Biochemist: Our target is a spermidine acetyltransferase from the Terrabacteria group, and the binder is a nanobody.

Target sequence: MSIILREINRDNWKECIKLKPDETQVNFVASNVYSLLESKFEPSFFPLAIYSNETMVGFVMYGLDDDDGSWWVIRLMVDQNHQKNGYGKAAMLEAIEILRNKPGCARVFTSYVPENLVAEKLYLSLGFEKTGKIEDGEIVVCLPLDTKIER

Starting nanobody: EVQLVESGGGLVQPGGSLRLSCAASGFTFDSSYRIGWVRRAPGKGEELVARISLATGTTYYADSVKGRFTISADISKNTAYLQMNSLRVEDTAVYYCARLPRRGSSPKGEMIWGQGTLVTVSS

The predicted pose of the binder on its target:
């Protein structure tokens, strides 16, 4: 299974904001509308669309926390009609590879609300470890980048 | 109700100074947030001019204001400030204070905006 991460632009942003998680997941991840607006005011946040072939199936945003220099996958969502096809895992692997190539990036962080058990299982399966921190109600996990990540 | 109220705008000549204030109510400044100042000039888009982390004190400034503007926060007064020196005509804008989460996945961390204060730089 192969996906491509593409920039969001004039030709695809309307499709991106129509993507929705399952109704049971709407409180786990901010909407793509919110994320795109946030990235306008957070210049170190980088929103990307997840494509399988020519189909937009999801959204991922990575960014630098300017406060402490840490690199994050800030948000990840797969549209409800495309879930359970491995797109979330594939997108995380591509995002981690982007971050591995950033100068000085030795680890990748992400977070999730405790109720989001799907995200927890995904992140732990990729080798993320709980840091013991809870920030703004979200569990913080970290992946050291000192070795190649298996897909 | 969570609110941010800006004050301190006004008319000033080029080269002058103003200090904007942003008073928060309905929540307390803490390490979960950043406070930012965004400006919108007539007919132009929004520009983040300054931001301060309440966790670390780390600041960000747009290139257009570096060396002239200083953001600060007084946690005990639940208030943030933007000191604007050496003002230029192009600094004319409505200035909005914003509470920004540091980062997070969920909608709980949404941005909160004030209503804005007008700064006019004109001779």
């Amino acid at each position: 299974m192969s996906i491509i991460l593409r920039e969001i632009n004039r030709d695809n942003w309307k499709e991106c904001i129509k993507l929705k998680p399952d109704e049971t997941q709407v409180n786990f991840v901010a909407s793509n509308v919110y994320s795109l607006l946030e990235s306008k005011f957070e210049p170190s946040f980088f929103p990307l669309a997840i494509y399988s072939n020519e189909t937009m199936v999801g959204f991922v945003m990575y960014g630098l926390d300017d406060d402490d220099g840490s690199w994050w996958v800030i948000r990840l969502m797969v549209d409800q009609n495309h879930q359970k096809n491995g797109y979330g895992k594939a997108a995380m692997l591509e995002a981690i590879e982007i971050l591995r190539n950033k100068p000085g990036c030795a680890r990748v962080f992400t977070s999730y609300v405790p109720e989001n058990l799907v995200a927890e299982k995904l992140y732990l399966s990729l080798g993320f470890e709980k840091t013991g921190k809870i920030e703004d109600g979200e569990i913080v996990v970290c992946l050291p980048l000192d070795t190649k990540i298996e897909r | 109700e969570v609110q941010l109220v800006e004050s301190g705008g006004g008319l000033v000549q080029p080269g002058g100074s103003l200090r904007l204030s942003c008073a928060a109510s309905g929540f307390t400044f803490d390490s979960s947030y950043r406070i930012g100042w965004v400006r919108r000039a007539p007919g132009k888009g929004e520009e983040l001019v300054a931001r301060i982390s309440l966790a670390t004190g780390t600041t960000y400034y747009a290139d257009s204001v570096k060396g002239r503007f200083t953001i600060s926060a007084d946690i005990s007064k639940n208030t943030a400030y933007l000191q604007m020196n050496s003002l230029r005509v192009e600094d004319t804008a409505v200035y909005y204070c914003a509470r920004l989460p540091r980062r997070g996945s969920s909608p709980k961390g949404e941005m909160i905006w004030g209503q804005g204060t007008l700064v006019t730089v004109s001779s």

What does the site look like?

Structural biologist: The target offers acidic residues, including Glu42, Asp65, Asp66, Asp67, Glu135 and Glu138. Nonpolar surface comes from its helical Tyr34, Leu37 and Phe41 and its strand residues Trp72 and Ile74. Numbering runs sequentially along each chain, without an antibody scheme. Every structure and outcome here is a computer prediction, not a laboratory measurement.

Biochemist: What does Ser105Pro do in the binder's CDR3?

Structural biologist: It comes out behind the starting design in the prediction. Ser105 hydrogen bonds through its backbone to target Ala30, Arg75 and Glu138, and through its hydroxyl to the backbone of target Ile74 and Ser111. The proline variant cannot be placed reliably. Proline lacks the hydroxyl and the amide hydrogen, so it probably cannot sustain that network.

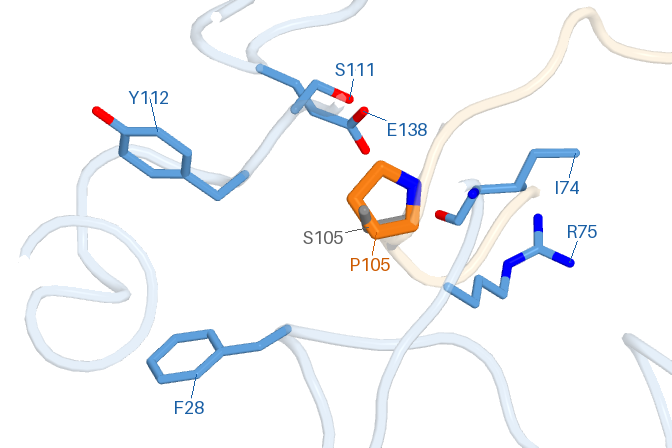
Ser105Pro, with the old side chain gray, the new one orange and target residues, including Arg75, Ser111 and Glu138, blue. Only one of the repeated predictions is pictured each time, with dashes for its possible hydrogen bonds; the description keeps to bonds found in a majority of the models.

Biochemist: And Arg103Tyr, in the same loop?

Structural biologist: That also falls behind. Arg103 forms salt bridges with target Asp65 and Glu135 while lying against target Trp72 and Ile74. With tyrosine there is no dependable pose to inspect, though a rigid ring may fit poorly where a flexible chain lies.

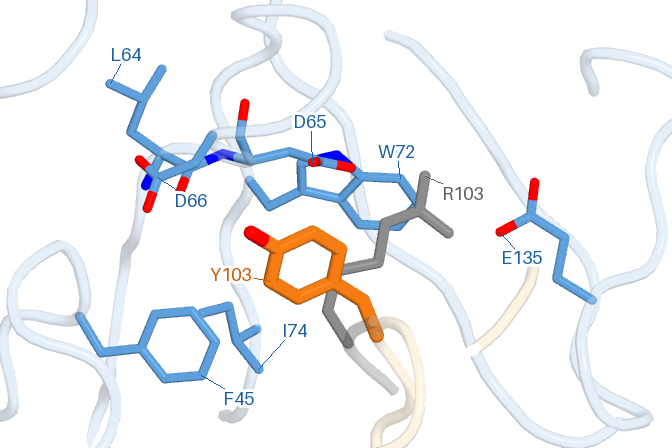
Arg103Tyr near target Asp65, Trp72, Ile74 and Glu135.

Biochemist: How about Glu110Met, further along CDR3?

Structural biologist: The prediction is about level, so glutamate stays. Either side chain rests against target Tyr34, suggesting that this contact does not depend on charge.

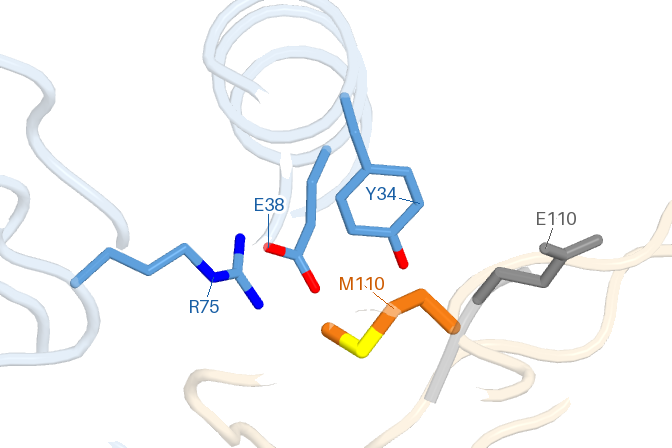
Glu110Met beside target Tyr34, Glu38 and Arg75.

Biochemist: What happens with Arg51Lys in CDR2?

Structural biologist: It roughly ties with the start and is not kept. Lysine makes the same salt bridges as arginine, to target Glu42 and Asp66, so either positive group seems to serve.

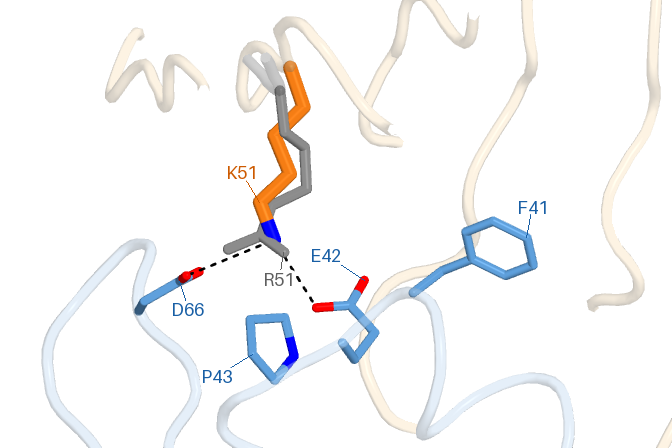
Arg51Lys with target Phe41, Glu42, Pro43 and Asp66.

Biochemist: Back in CDR3, what about Arg103Met?

Structural biologist: It makes little difference, and arginine stays. Methionine gives up the salt bridges to target Asp65 and Glu135 but nestles against the target's Phe45, Asp65, Trp72 and Ile74. I infer that a long, pliable side chain can work here even without charge.

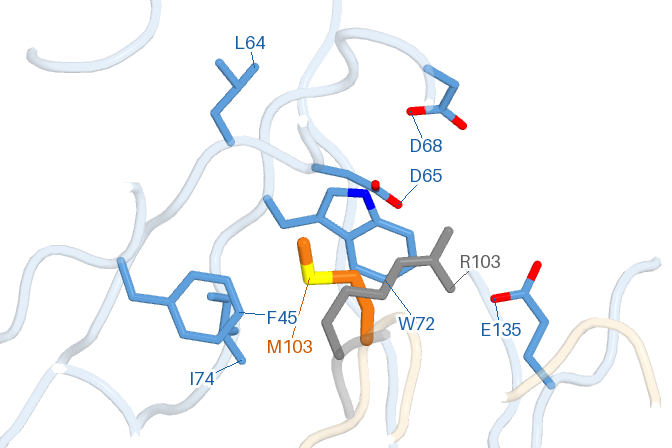
Arg103Met among target Phe45, Asp65, Trp72 and Ile74.

Biochemist: And next door, Arg102Tyr?

Structural biologist: This variant comes out behind. Arg102 pairs with the target's Asp65, Asp67 and Asp68, whereas tyrosine leaves the binder's placement uncertain. Removing a positive charge from such acidic surroundings is a plausible cause.

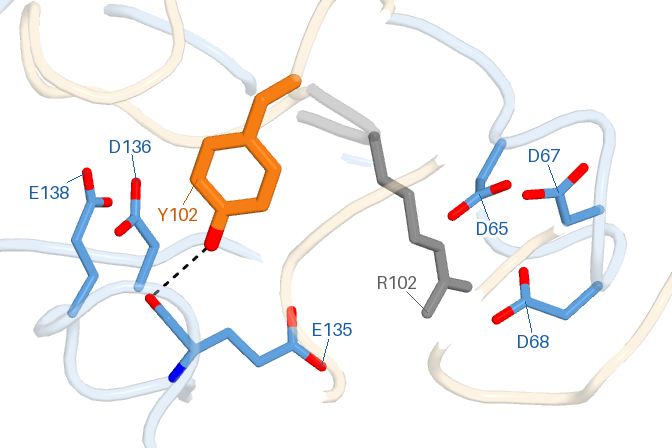
Arg102Tyr near target Asp65, Asp67, Asp68 and Glu135.

Biochemist: How does Arg34Lys fare in CDR1?

Structural biologist: It comes out ahead and becomes the best design so far. Arg34 forms salt bridges with target Glu42, Asp65 and Asp67, while Lys34 pairs with Glu42 and Asp66. Binder Arg102 trades target Asp65 and Asp68 for Glu135. Hydrogen bonds appear from binder Arg51 to the target's Phe41 backbone and from binder Thr56 to target Asp67, though binder Glu110 loses its packing against target Tyr34. The charge is unchanged, so the smaller lysine may help by letting its neighbours find better partners.

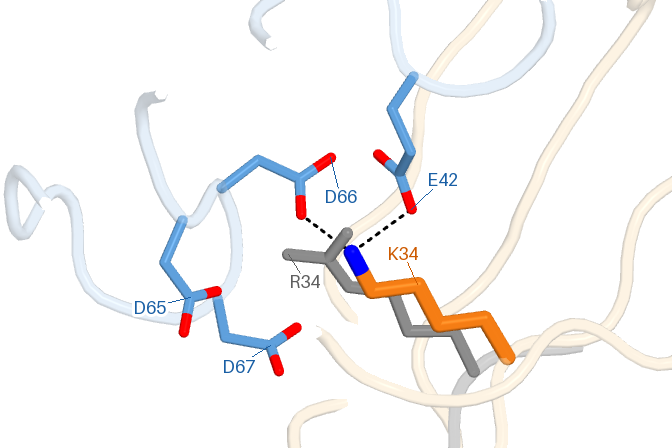
Arg34Lys with target Glu42, Asp65, Asp66 and Asp67.

Biochemist: With Lys34 in place, what does Thr56Val/Thr58Asn/Arg102Glu do?

Structural biologist: The prediction puts it far behind. In CDR2, Val56 loses threonine's hydrogen bond and packing with target Asp67, while Asn58 bonds to that residue's backbone, where Thr58 made only slight contact. In CDR3, Glu102 loses the salt bridge to target Glu135 and merely grazes Asp136. The binder's Lys34 salt bridges and Arg51's bond to target Phe41 also vanish. Repulsion between Glu102 and the acidic site is a reasonable suspect, but the substitutions' effects cannot be separated.

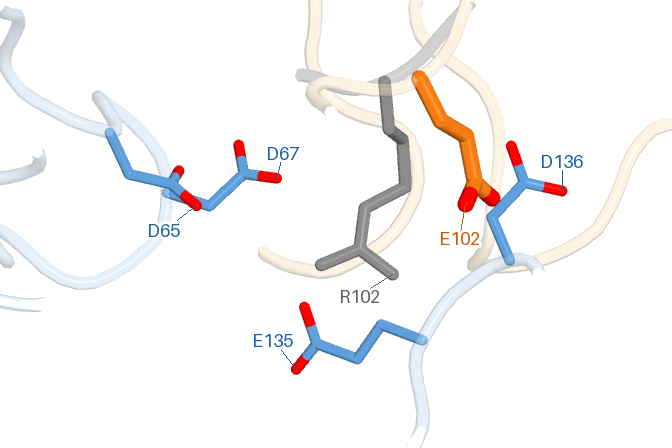
Arg102Glu near target Asp65, Asp67, Glu135 and Asp136.

Biochemist: What about Thr56Gly alone?

Structural biologist: It runs about even with the best design so far, which stays unchanged. Glycine hydrogen bonds to target Asp67 through its backbone, and binder Thr58 gains a bond to Asp67 and packing against Asp66. Binder Arg103 loses contact with target Phe45. The CDR2 loop apparently compensates for the missing side chain.

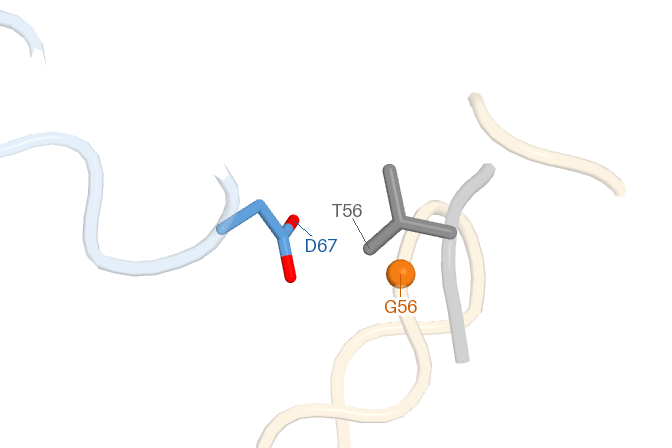
Thr56Gly beside target Asp67.

Biochemist: And Pro101Ala in CDR3?

Structural biologist: That moves ahead in the prediction, and Ala101 is carried forward with Lys34. Proline and alanine alike only brush target Tyr34, although binder Met111 gains packing against that tyrosine. Removing the proline ring might let the loop settle better, but the contacts of position 101 itself do not explain the result.

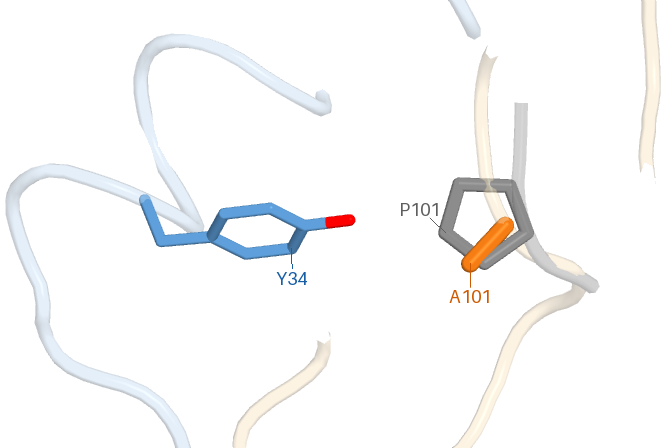
Pro101Ala beside target Tyr34.

Biochemist: What comes of Gly109Ser in that loop?

Structural biologist: It lands far behind. Gly109 scarcely meets target Tyr34, whereas Ser109 hydrogen bonds to target Tyr34 and Arg75. Elsewhere, however, binder Leu48 and Leu100 come away from target Pro43 and Phe41, respectively, and binder Arg102 switches from target Glu135 to Asp65 and Asp67. The new local bonds seem to come at the expense of the wider fit.

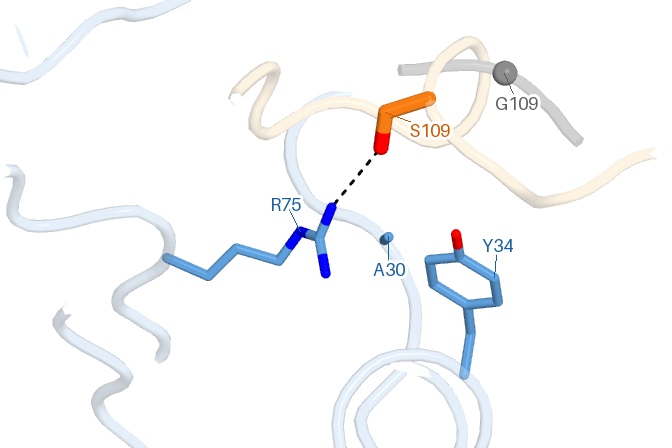
Gly109Ser near target Ala30, Tyr34 and Arg75, with the old binder overlaid on the new pose.

Biochemist: What if CDR1 gets its arginine back, with Lys34Arg?

Structural biologist: The variant trails the best design so far by a wide margin. Arginine keeps the salt bridge to target Glu42 but takes Asp65 and Asp67 in place of Asp66. Binder Arg102 again leaves target Glu135 for Asp65 and Asp67, binder Leu48 loses target Pro43, and binder Arg51 loses its bond to target Phe41. This supports the idea that binder position 34 influences how the surrounding charges pair up.

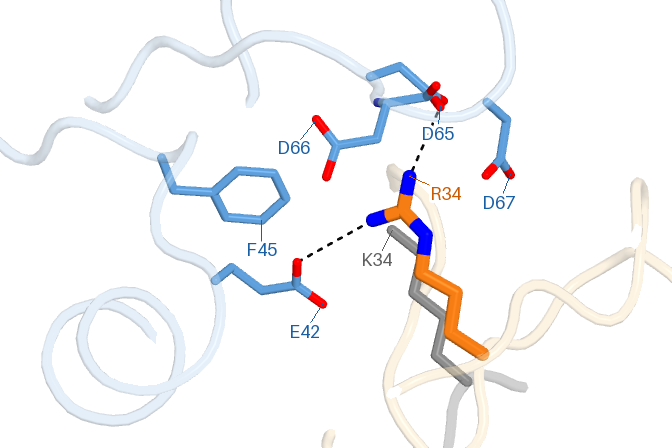
Lys34Arg with target Glu42, Asp65, Asp66 and Asp67.

Biochemist: How does Met111Asp do, near the end of CDR3?

Structural biologist: It comes out far behind. Met111 lies across target Tyr34, Leu37, Glu38 and Phe41, while aspartate offers only a hydrogen bond to Tyr34. The binder's Leu48, Thr56 and Leu100 lose interactions too, although its Arg102 gains salt bridges to target Asp65, Asp67 and Asp68. A short, negative side chain probably suits neither this largely nonpolar patch nor the glutamate within it.

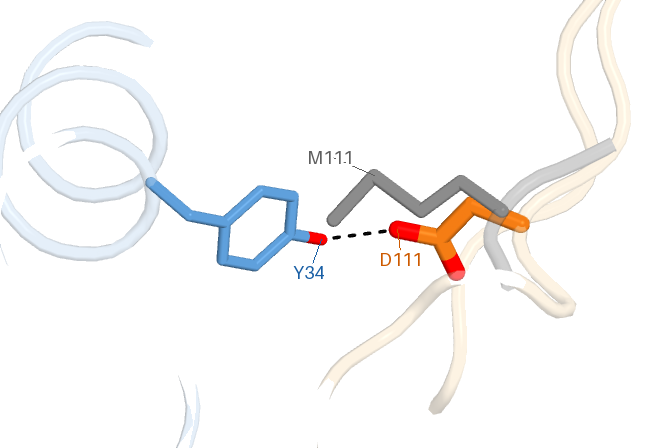
Met111Asp beside target Tyr34, with the old binder overlaid on the new pose.

Biochemist: And Arg103Leu?

Structural biologist: Leucine comes out behind in the prediction. It preserves packing against target Phe45, Asp65, Trp72 and Ile74 but loses arginine's salt bridges. Binder Arg102 also loses target Glu135, and binder Ser105 exchanges a hydrogen bond to target Ile74 for one to Glu138. Since methionine is tolerated, lost charge may not be the whole explanation. Leucine's shorter, branched shape could matter, though the two variants have different backgrounds.

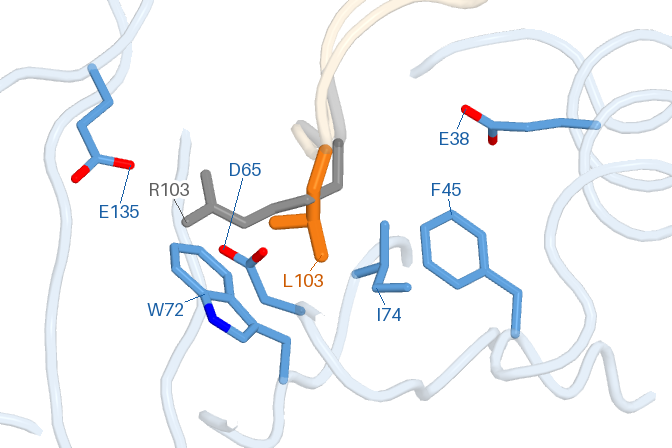
Arg103Leu among target Phe45, Asp65, Trp72, Ile74 and Glu135.

Biochemist: What does Arg51Lys/Thr56Gly/Gly109Lys give?

Structural biologist: It comes out ahead, and all three substitutions are kept. Lys51 retains the salt bridges to target Glu42 and Asp66 but drops the bond to the Phe41 backbone. Gly56 bonds to target Asp67 through its backbone, and Lys109, like glycine, only skims target Tyr34. Binder Thr58 gains hydrogen bonds to target Asp67, and binder Lys34 settles against target Asp66. Packing is lost between binder Leu48 and Leu100 and target Phe41, and between binder Arg103 and target Ile74.

Arg51Lys and Thr56Gly are each neutral in earlier backgrounds, and Gly109Lys never appears alone, so the credit belongs to the combination.

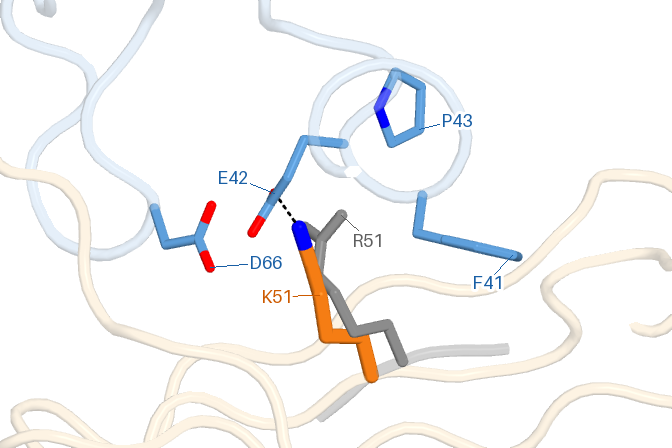
Arg51Lys near target Phe41, Glu42, Pro43 and Asp66.

Biochemist: Which design is best overall?

Structural biologist: That last variant, which differs from the start by Arg34Lys/Arg51Lys/Thr56Gly/Pro101Ala/Gly109Lys. It comes out far ahead of the starting design, and its interface is predicted with confidence.

Final sequence: EVQLVESGGGLVQPGGSLRLSCAASGFTFDSSYKIGWVRRAPGKGEELVAKISLAGGTTYYADSVKGRFTISADISKNTAYLQMNSLRVEDTAVYYCARLARRGSSPKKEMIWGQGTLVTVSS

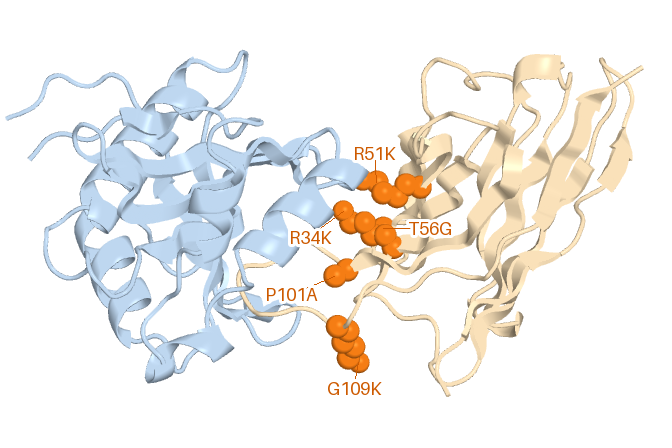
The whole final complex, with the target pale blue, the binder pale orange and side chains that differ from the start as orange spheres.

Biochemist: So what does this target want from a binder?

Structural biologist: The predictions favor well-placed positive charges facing its acidic surface. For target Glu42 and Asp66, that means lysine rather than arginine at binder position 34, and either at 51. They favor binder Arg102 reaching target Glu135, and a long, flexible side chain at 103 beside target Trp72, with arginine retained and methionine tolerated.

Around those charges, the binder's Ser53, Gly56 and Thr58 hydrogen bond to target Asp67, while its Gly104, Ser105 and Ser106 form a network with target Ala30, Arg75 and Glu138. Nonpolar contacts complete the modelled interface: binder Met111 covers target Tyr34 and Leu37, and framework Val38 and Trp113 meet target Phe41. Alanine is preferred to proline at binder position 101.

The predictions argue against giving the binder proline at 105, tyrosine at 102 or 103, leucine at 103, aspartate at 111 and probably glutamate at 102. Serine at 109 is also disfavored despite its added hydrogen bonds, yet lysine is accommodated there in combination, so judge each substitution by what happens across the whole interface.